Substitutions in a nanobody directed at a bacterial JAB domain-containing protein

The target, a bacterial JAB domain-containing protein, had the sequence: MKDLFDYYEGEQERCGLIIDGAIFETPNVHPDPKEGFEIDAADVVRYIDQIEGIWHTHPGASSVLSGADKAYMEMWPDVSHFIVGLEGITEYKVENGVVLDANHIPR

The starting binder, a 114-residue nanobody, had the sequence: DVQLQESGGGLVQAGGSLRLSCAASGSLSDYDHVGWWRQAPGKEREFVARILGGLVPVLADSVKGRFTISIDSAENTLALQMNRLKPEDTAVYYCFAYKYRFYWGQGTQVTVSS

A model of the two together, with the target as the first chain:
């Protein structure tokens, strides 16, 4: 997943899906995209059985999850979560209801 | 902002069943995710179940095969059917709706006795 670094650009959060091992960017439909991300539910439903991961970027910040990120990840226990930050990419997984650091890819 | 009100909690014997309901002040179809969280005394909150886009249920591993989540769009209510209840299911159960941010109900207590 180090190709996610290619999406670390601009001042707004970017987001998307991992489908069949490939990065798929989706429009960030959050009303304040500098402060958060939202993937349109229609895109999520369309690909629901194929989603392996969900990713987003933290412009100007680290790959450490926020409280909002943690709550979002808890709703998605069956996929990998990737945050792209200044220092690298952190993969999070949900195991037994707990969000855990699963991997880190340094820049 | 949507207001959410849970009902149907109570005391039940282990192995029993209980059905929670959540009424909403606005259309649940306006939200990307609607579902249930729970919090046991002295523990962090725990995701239980949600429906994505009004169609696709997702359940936590701890409740898969025992709980069923559904929406009644005509009644604009969200339900959680809980079967084969265990003492570790004892918690306050919160209805939630999500679009850009979380909206929470006030909670309903479920107590499972051995």
């Amino acid at each position: 997943m180090k190709d996610l670094f290619d999406y670390y650009e601009g001042e707004q959060e970017r987001c998307g899906l991992i489908i069949d091992g490939a990065i798929f960017e989706t429009p960030n439909v959050h009303p304040d995209p500098k402060e958060g991300f939202e993937i349109d539910a229609a895109d999520v439903v369309r690909y629901i059985d194929q989603i392996e991961g969900i990713w987003h970027t933290h412009p100007g910040a680290s790959s450490v999850l926020s409280g909002a990120d943690k709550a979002y990840m808890e709703m998605w226990p069956d996929v990998s979560h990737f945050i792209v930050g200044l220092e690298g990419i952190t993969e999070y997984k949900v195991e037994n209801g707990v969000v855990l650091d699963a991997n880190h890819i340094p820049r | 902002d949507v207001q959410l009100q849970e009902s149907g909690g109570g005391l039940v014997q282990a192995g029993g069943s209980l059905r929670l309901s959540c009424a909403a002040s606005g259309s649940l179809s306006d939200y990307d995710h609607v579902g249930w969280w729970r919090q046991a005394p002295g523990k962090e909150r725990e995701f239980v179940a949600r429906i994505l886009g009004g169609l696709v249920p997702v359940l936590a591993d701890s409740v898969k095969g025992r709980f069923t989540i559904s929406i009644d769009s005509a009644e604009n209510t969200l339900a959680l059917q809980m079967n084969r209840l265990k003492p570790e299911d004892t918690a306050v159960y919160y209805c939630f709706a999500y679009k850009y941010r979380f909206y929470w109900g006030q909670g309903t207590q479920v107590t499972v006795s051995s």

The target site combined helical residues, including Ala41, Val44, Val45, Ala71, Tyr72, Glu74 and Met75, with loops bearing His30, Pro31, Glu38, Ile48 and Trp76 to Asp78. Numbering ran sequentially along each chain, without an antibody scheme. All structures and outcomes were computed, and none was measured. Each mutant was made from the running best, initially the starting binder, and its substitutions were kept only where stated.

The R50M/Y98N mutant fell far short of the running best in predicted binding. In the binder, Arg50 of CDR2 had hydrogen-bonded to the target's Met75 backbone, and Tyr98 of CDR3 to its Glu38. Methionine could not replace arginine's bond, but the mutant had no reliable placement to examine.

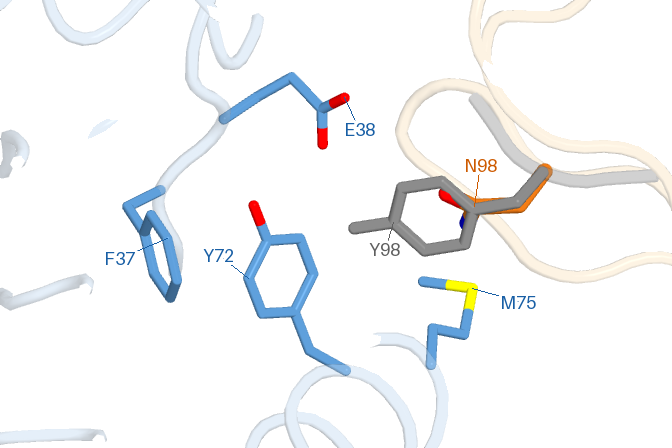
Y98N is shown with target Phe37, Glu38, Tyr72 and Met75, the old side chain in gray, the new in orange and the target residues in blue. Dashes in these pictures mark polar contacts in a single prediction; the description keeps to bonds found in a majority of the models.

With F96M/Y98I, modelled binding appeared greatly diminished. Both CDR3 rings had rested against target Met75, suggesting that aliphatic replacements enclosed it poorly, although the new contacts could not be established.

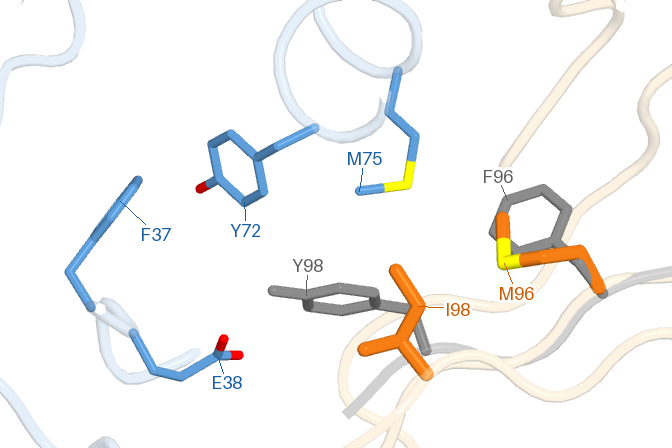
F96M/Y98I is shown with target Phe37, Glu38, Tyr72 and Met75.

Between the running best and R50N/V58H, the better predicted binder was the running best. Binder Val58 in CDR2 had only grazed target Met75 and Pro77. Asparagine was perhaps too short to reach the backbone as Arg50 had, but the mutant's position was uncertain.

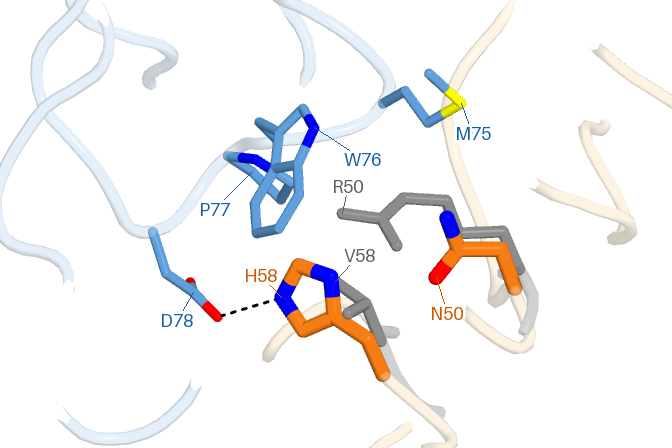
R50N/V58H is shown with target Met75 to Asp78.

H33I/F102L was expected to weaken binding severely. Binder His33 in CDR1 and Phe102 in CDR3 had both lain against target Met75, the latter also against Ala71. No dependable complex emerged, and the loss of either ring could have been responsible.

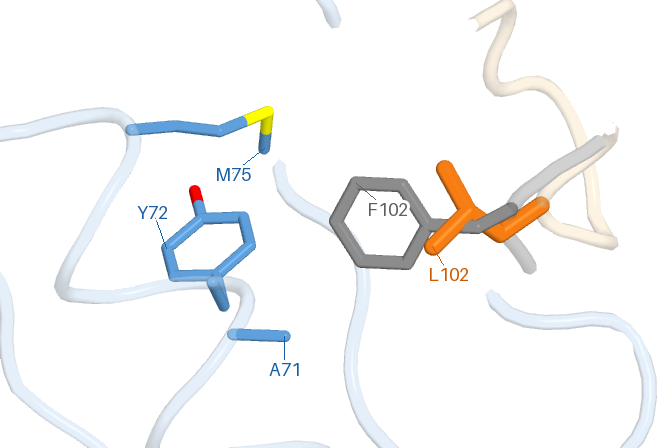
F102L is shown with target Ala71, Tyr72 and Met75.

With L55I/Y100S included, the nanobody was predicted to outbind the running best. In CDR3, Tyr100 had leaned on target His30, Pro31 and Glu38. Ser100 still met Pro31, and hydrogen-bonded to His30 and Glu38 through its backbone and to Glu38 through its hydroxyl, a suitable donor for a carboxylate. Ile55 in CDR2 newly brushed target Val45. Neither substitution was tested alone, and both were carried forward.

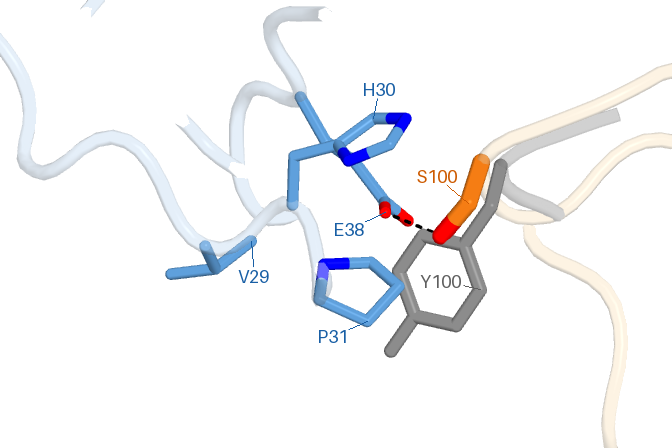
Y100S is shown with target Val29, His30, Pro31 and Glu38.

H33V/L52M made the modelled binder hold the target far less tightly. Binder His33 had contacted target Met75, while Leu52 in CDR2 had covered the target's hydrophobic Val44, Val45 and Ile48. The replacements may have fitted poorly despite being nonpolar, but their placement was unresolved.

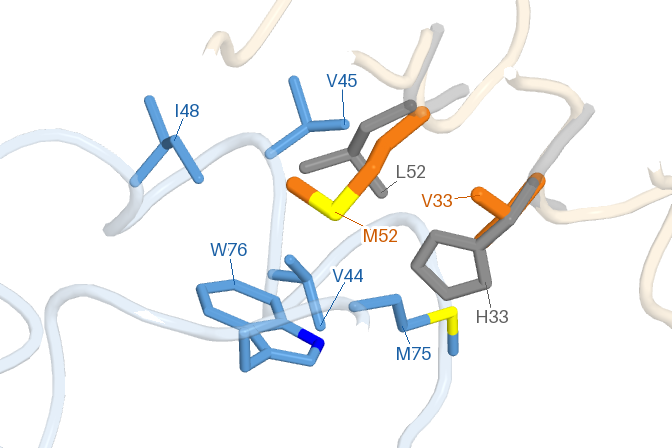
H33V/L52M is shown with target Val44, Val45, Ile48, Met75 and Trp76.

The Y98F/F102M mutant greatly underperformed the running best in predicted binding. Both original residues had pressed against target Tyr72 and Met75. With no trustworthy complex, the missing hydroxyl at 98 and the missing ring at 102 both remained possible causes.

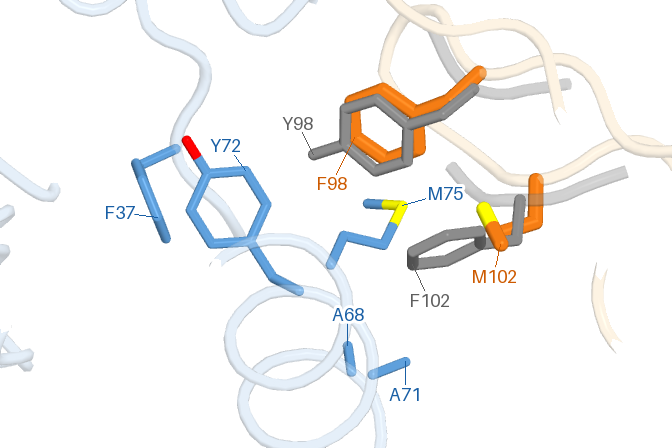
Y98F/F102M is shown with target Phe37, Ala71, Tyr72 and Met75.

In the presence of D32N, computed binding appeared sharply reduced. Asp32 in CDR1 had touched target Ala41 and sat near the like-charged Glu38. Removing that repulsion might have helped, yet the mutant could not be placed reliably, and the earlier contacts did not explain the loss.

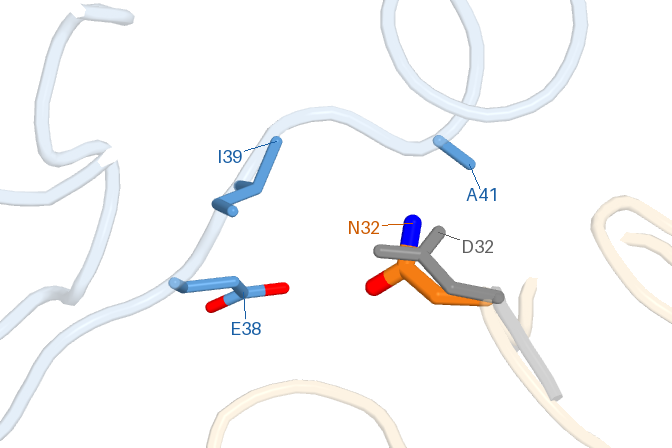
D32N is shown with target Glu38, Ile39 and Ala41.

Of G53I/K99Y and the running best, the latter was by far the better predicted binder. Gly53 in CDR2 had only skimmed target Val45, and Lys99 in CDR3 target Glu38. Bulkier residues may have disturbed the loops, although no reliable structure showed this.

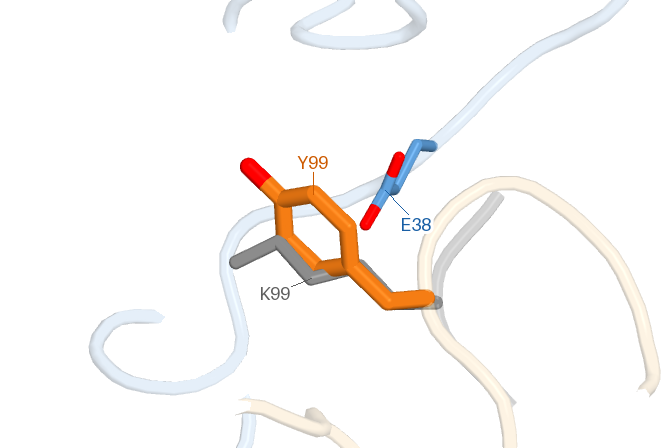
K99Y is shown with target Glu38.

L52I was expected to improve binding. Leu52 had contacted target Val44, Val45 and Ile48, whereas Ile52 met Val44 and Trp76, and binder Val56 took up the contacts with target Val45 and Ile48. Branching nearer the backbone apparently let CDR2 cover this hydrophobic patch better. The substitution was retained.

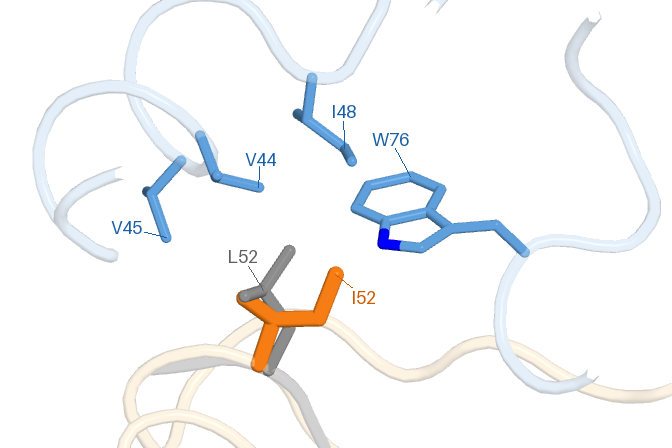
L52I is shown with target Val44, Val45, Ile48 and Trp76.

Carrying I52D, the binder was predicted to lag far behind the running best. Ile52 had nestled against target Val44 and Trp76, where burying a carboxylate would probably be costly. No convincing bound arrangement was found.

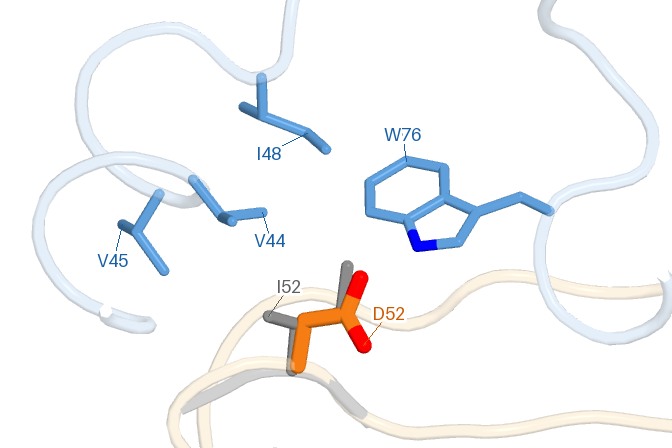
I52D is shown with target Val44, Val45, Ile48 and Trp76.

R50Y left the binder sticking much less tightly in the prediction. Arg50 had lain along target Met75 and Trp76 while bonding to the Met75 backbone. A rigid ring presumably could not reproduce that geometry, though its own contacts remained undefined.

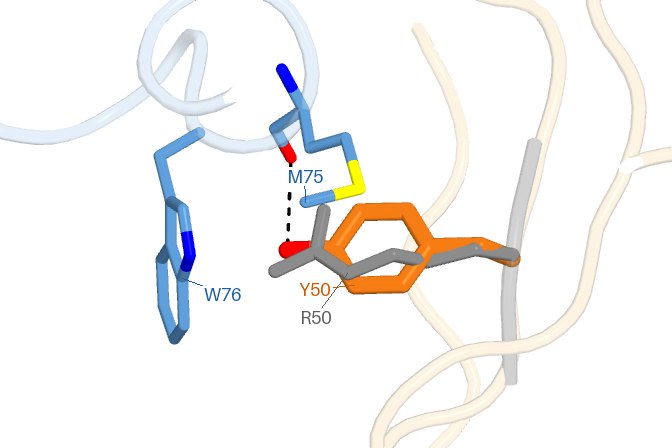
R50Y is shown with target Met75 and Trp76.

Predicted binding of the D32V/R50M mutant was far below that of the running best. It removed both the negative charge near target Glu38 and the donor to the target's Met75 backbone. Any electrostatic relief was apparently outweighed, and the binder's position was uncertain.

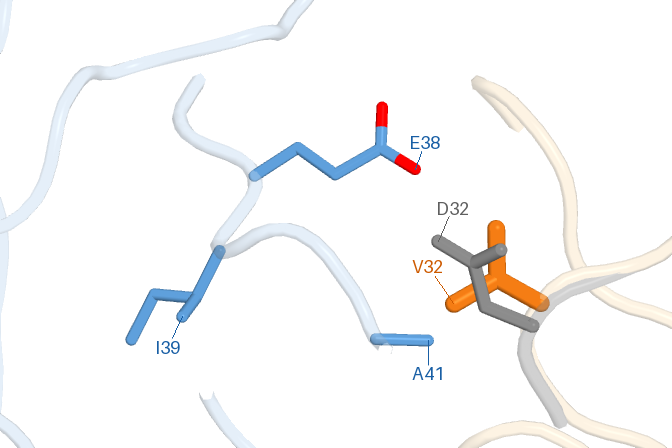
D32V is shown with target Glu38, Ile39 and Ala41.

With H33Q, modelled binding appeared much weaker. His33 had packed against target Met75, but Gln33 only brushed Tyr72 and Met75, and binder Phe102 lost its contact with target Tyr72. The histidine ring thus seemed to support neighbouring packing as well as its own.

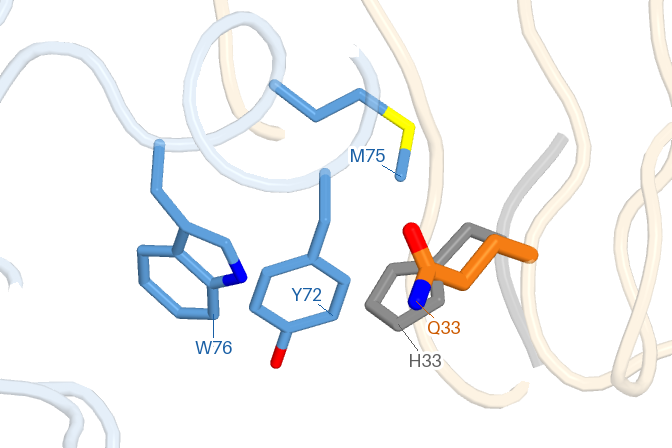
H33Q is shown with target Tyr72, Met75 and Trp76.

Between the running best and K99S/F102S, predicted binding strongly favored the running best. Neither serine held a steady contact, so the light touch on target Glu38 and the packing against Ala71, Tyr72 and Met75 disappeared. Binder His33 left target Met75 and bonded to Glu38, while binder Phe47 and Tyr98 lost target Pro77 and Tyr72, respectively, suggesting wider loosening.

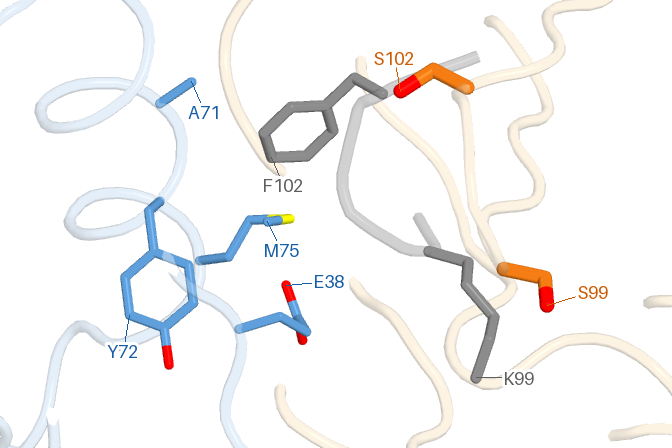
K99S/F102S is shown with target Glu38, Ala71, Tyr72 and Met75.

S100N/F102L was expected to reduce binding greatly. Asn100 kept the backbone bond to target Glu38 but lost the side-chain bond to it and the backbone bond to His30. Leu102 merely grazed target Ala71, giving up Tyr72 and Met75. Either loss could have mattered.

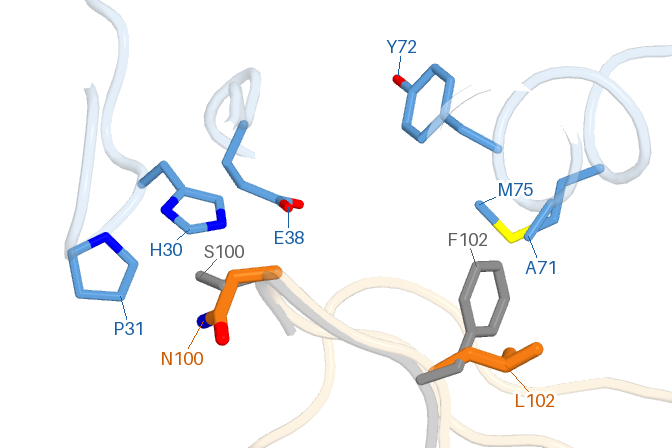
S100N/F102L is shown with target His30, Pro31, Glu38, Ala71, Tyr72 and Met75.

With D32N/V58Y included, the nanobody was predicted to outbind the running best. Asn32 replaced repulsion from target Glu38 with a hydrogen bond. Where Val58 had scarcely reached target Met75, Tyr58 lay against Trp76, Pro77 and Asp78 and hydrogen-bonded to the Asp78 backbone and side chain. Since D32N alone had fared badly before L52I, its effect probably depended on context; V58Y was never tested alone. Both were kept.

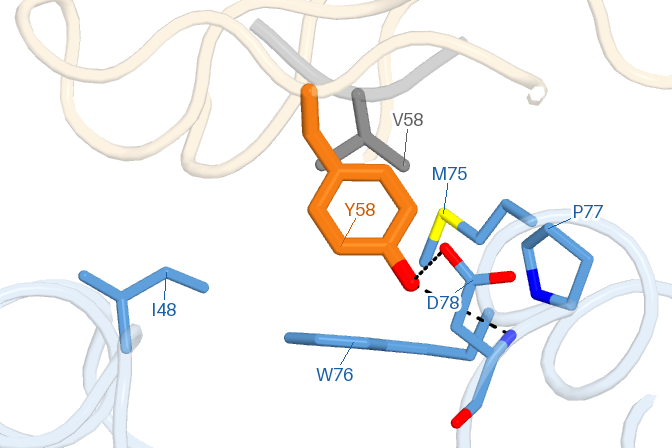
V58Y is shown with target Ile48 and Met75 to Asp78.

R50Q/Y58P made the binder's predicted grip far looser. Gln50 preserved the bond to the target's Met75 backbone but lost Trp76, and Pro58 only skimmed target Asp78. Packing also shifted elsewhere, with binder Trp37 exchanging target Met75 for Ala71. Poorer coverage of the target's Trp76 to Asp78 loop was a plausible cause.

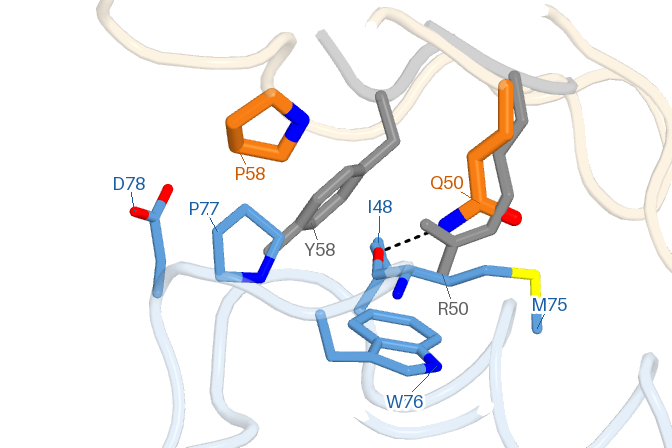
R50Q/Y58P is shown with target Ile48 and Met75 to Asp78.

The best design overall carried D32N/L52I/L55I/V58Y/Y100S and was predicted to bind far better than the start, through a confidently modelled interface. Its sequence was: DVQLQESGGGLVQAGGSLRLSCAASGSLSDYNHVGWWRQAPGKEREFVARIIGGIVPYLADSVKGRFTISIDSAENTLALQMNRLKPEDTAVYYCFAYKSRFYWGQGTQVTVSS

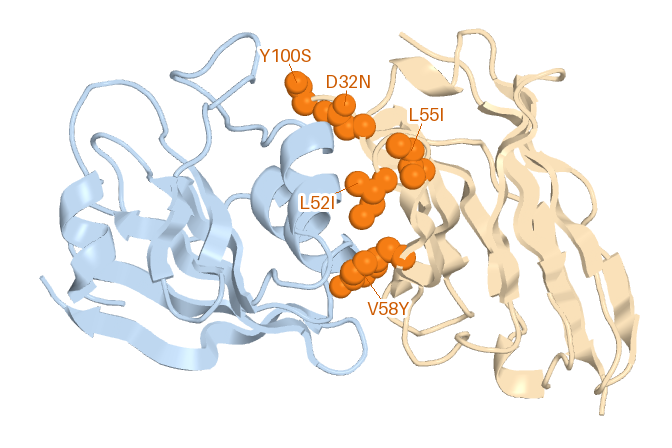
The final complex is shown with the target in pale blue, the binder in pale orange and the substituted side chains as orange spheres.

The predictions favored a binder that surrounded target Met75 with rings: His33, Phe96, Tyr98 and Phe102 from the CDRs, and Trp37 and Phe47 from the framework. They also favored a long hydrogen-bond donor, binder Arg50, at the target's Met75 backbone, and branched hydrophobic residues, binder Ile52 and Val56, over target Val44, Val45 and Ile48. At the target's acidic residues, the preferred design offered Asn32 and a small hydroxyl, Ser100, to Glu38, the ring and hydroxyl of Tyr58 to Asp78, and an Arg45 salt bridge to Glu74. The framework and Val56 were never varied, and the gains involving binder positions 32, 58 and 100 came only in paired mutants. The predictions argued against a negative charge at binder position 52, against replacing Arg50 or His33, and against trading away the CDR3 aromatics at 96, 98 and 102, even for other hydrophobic side chains.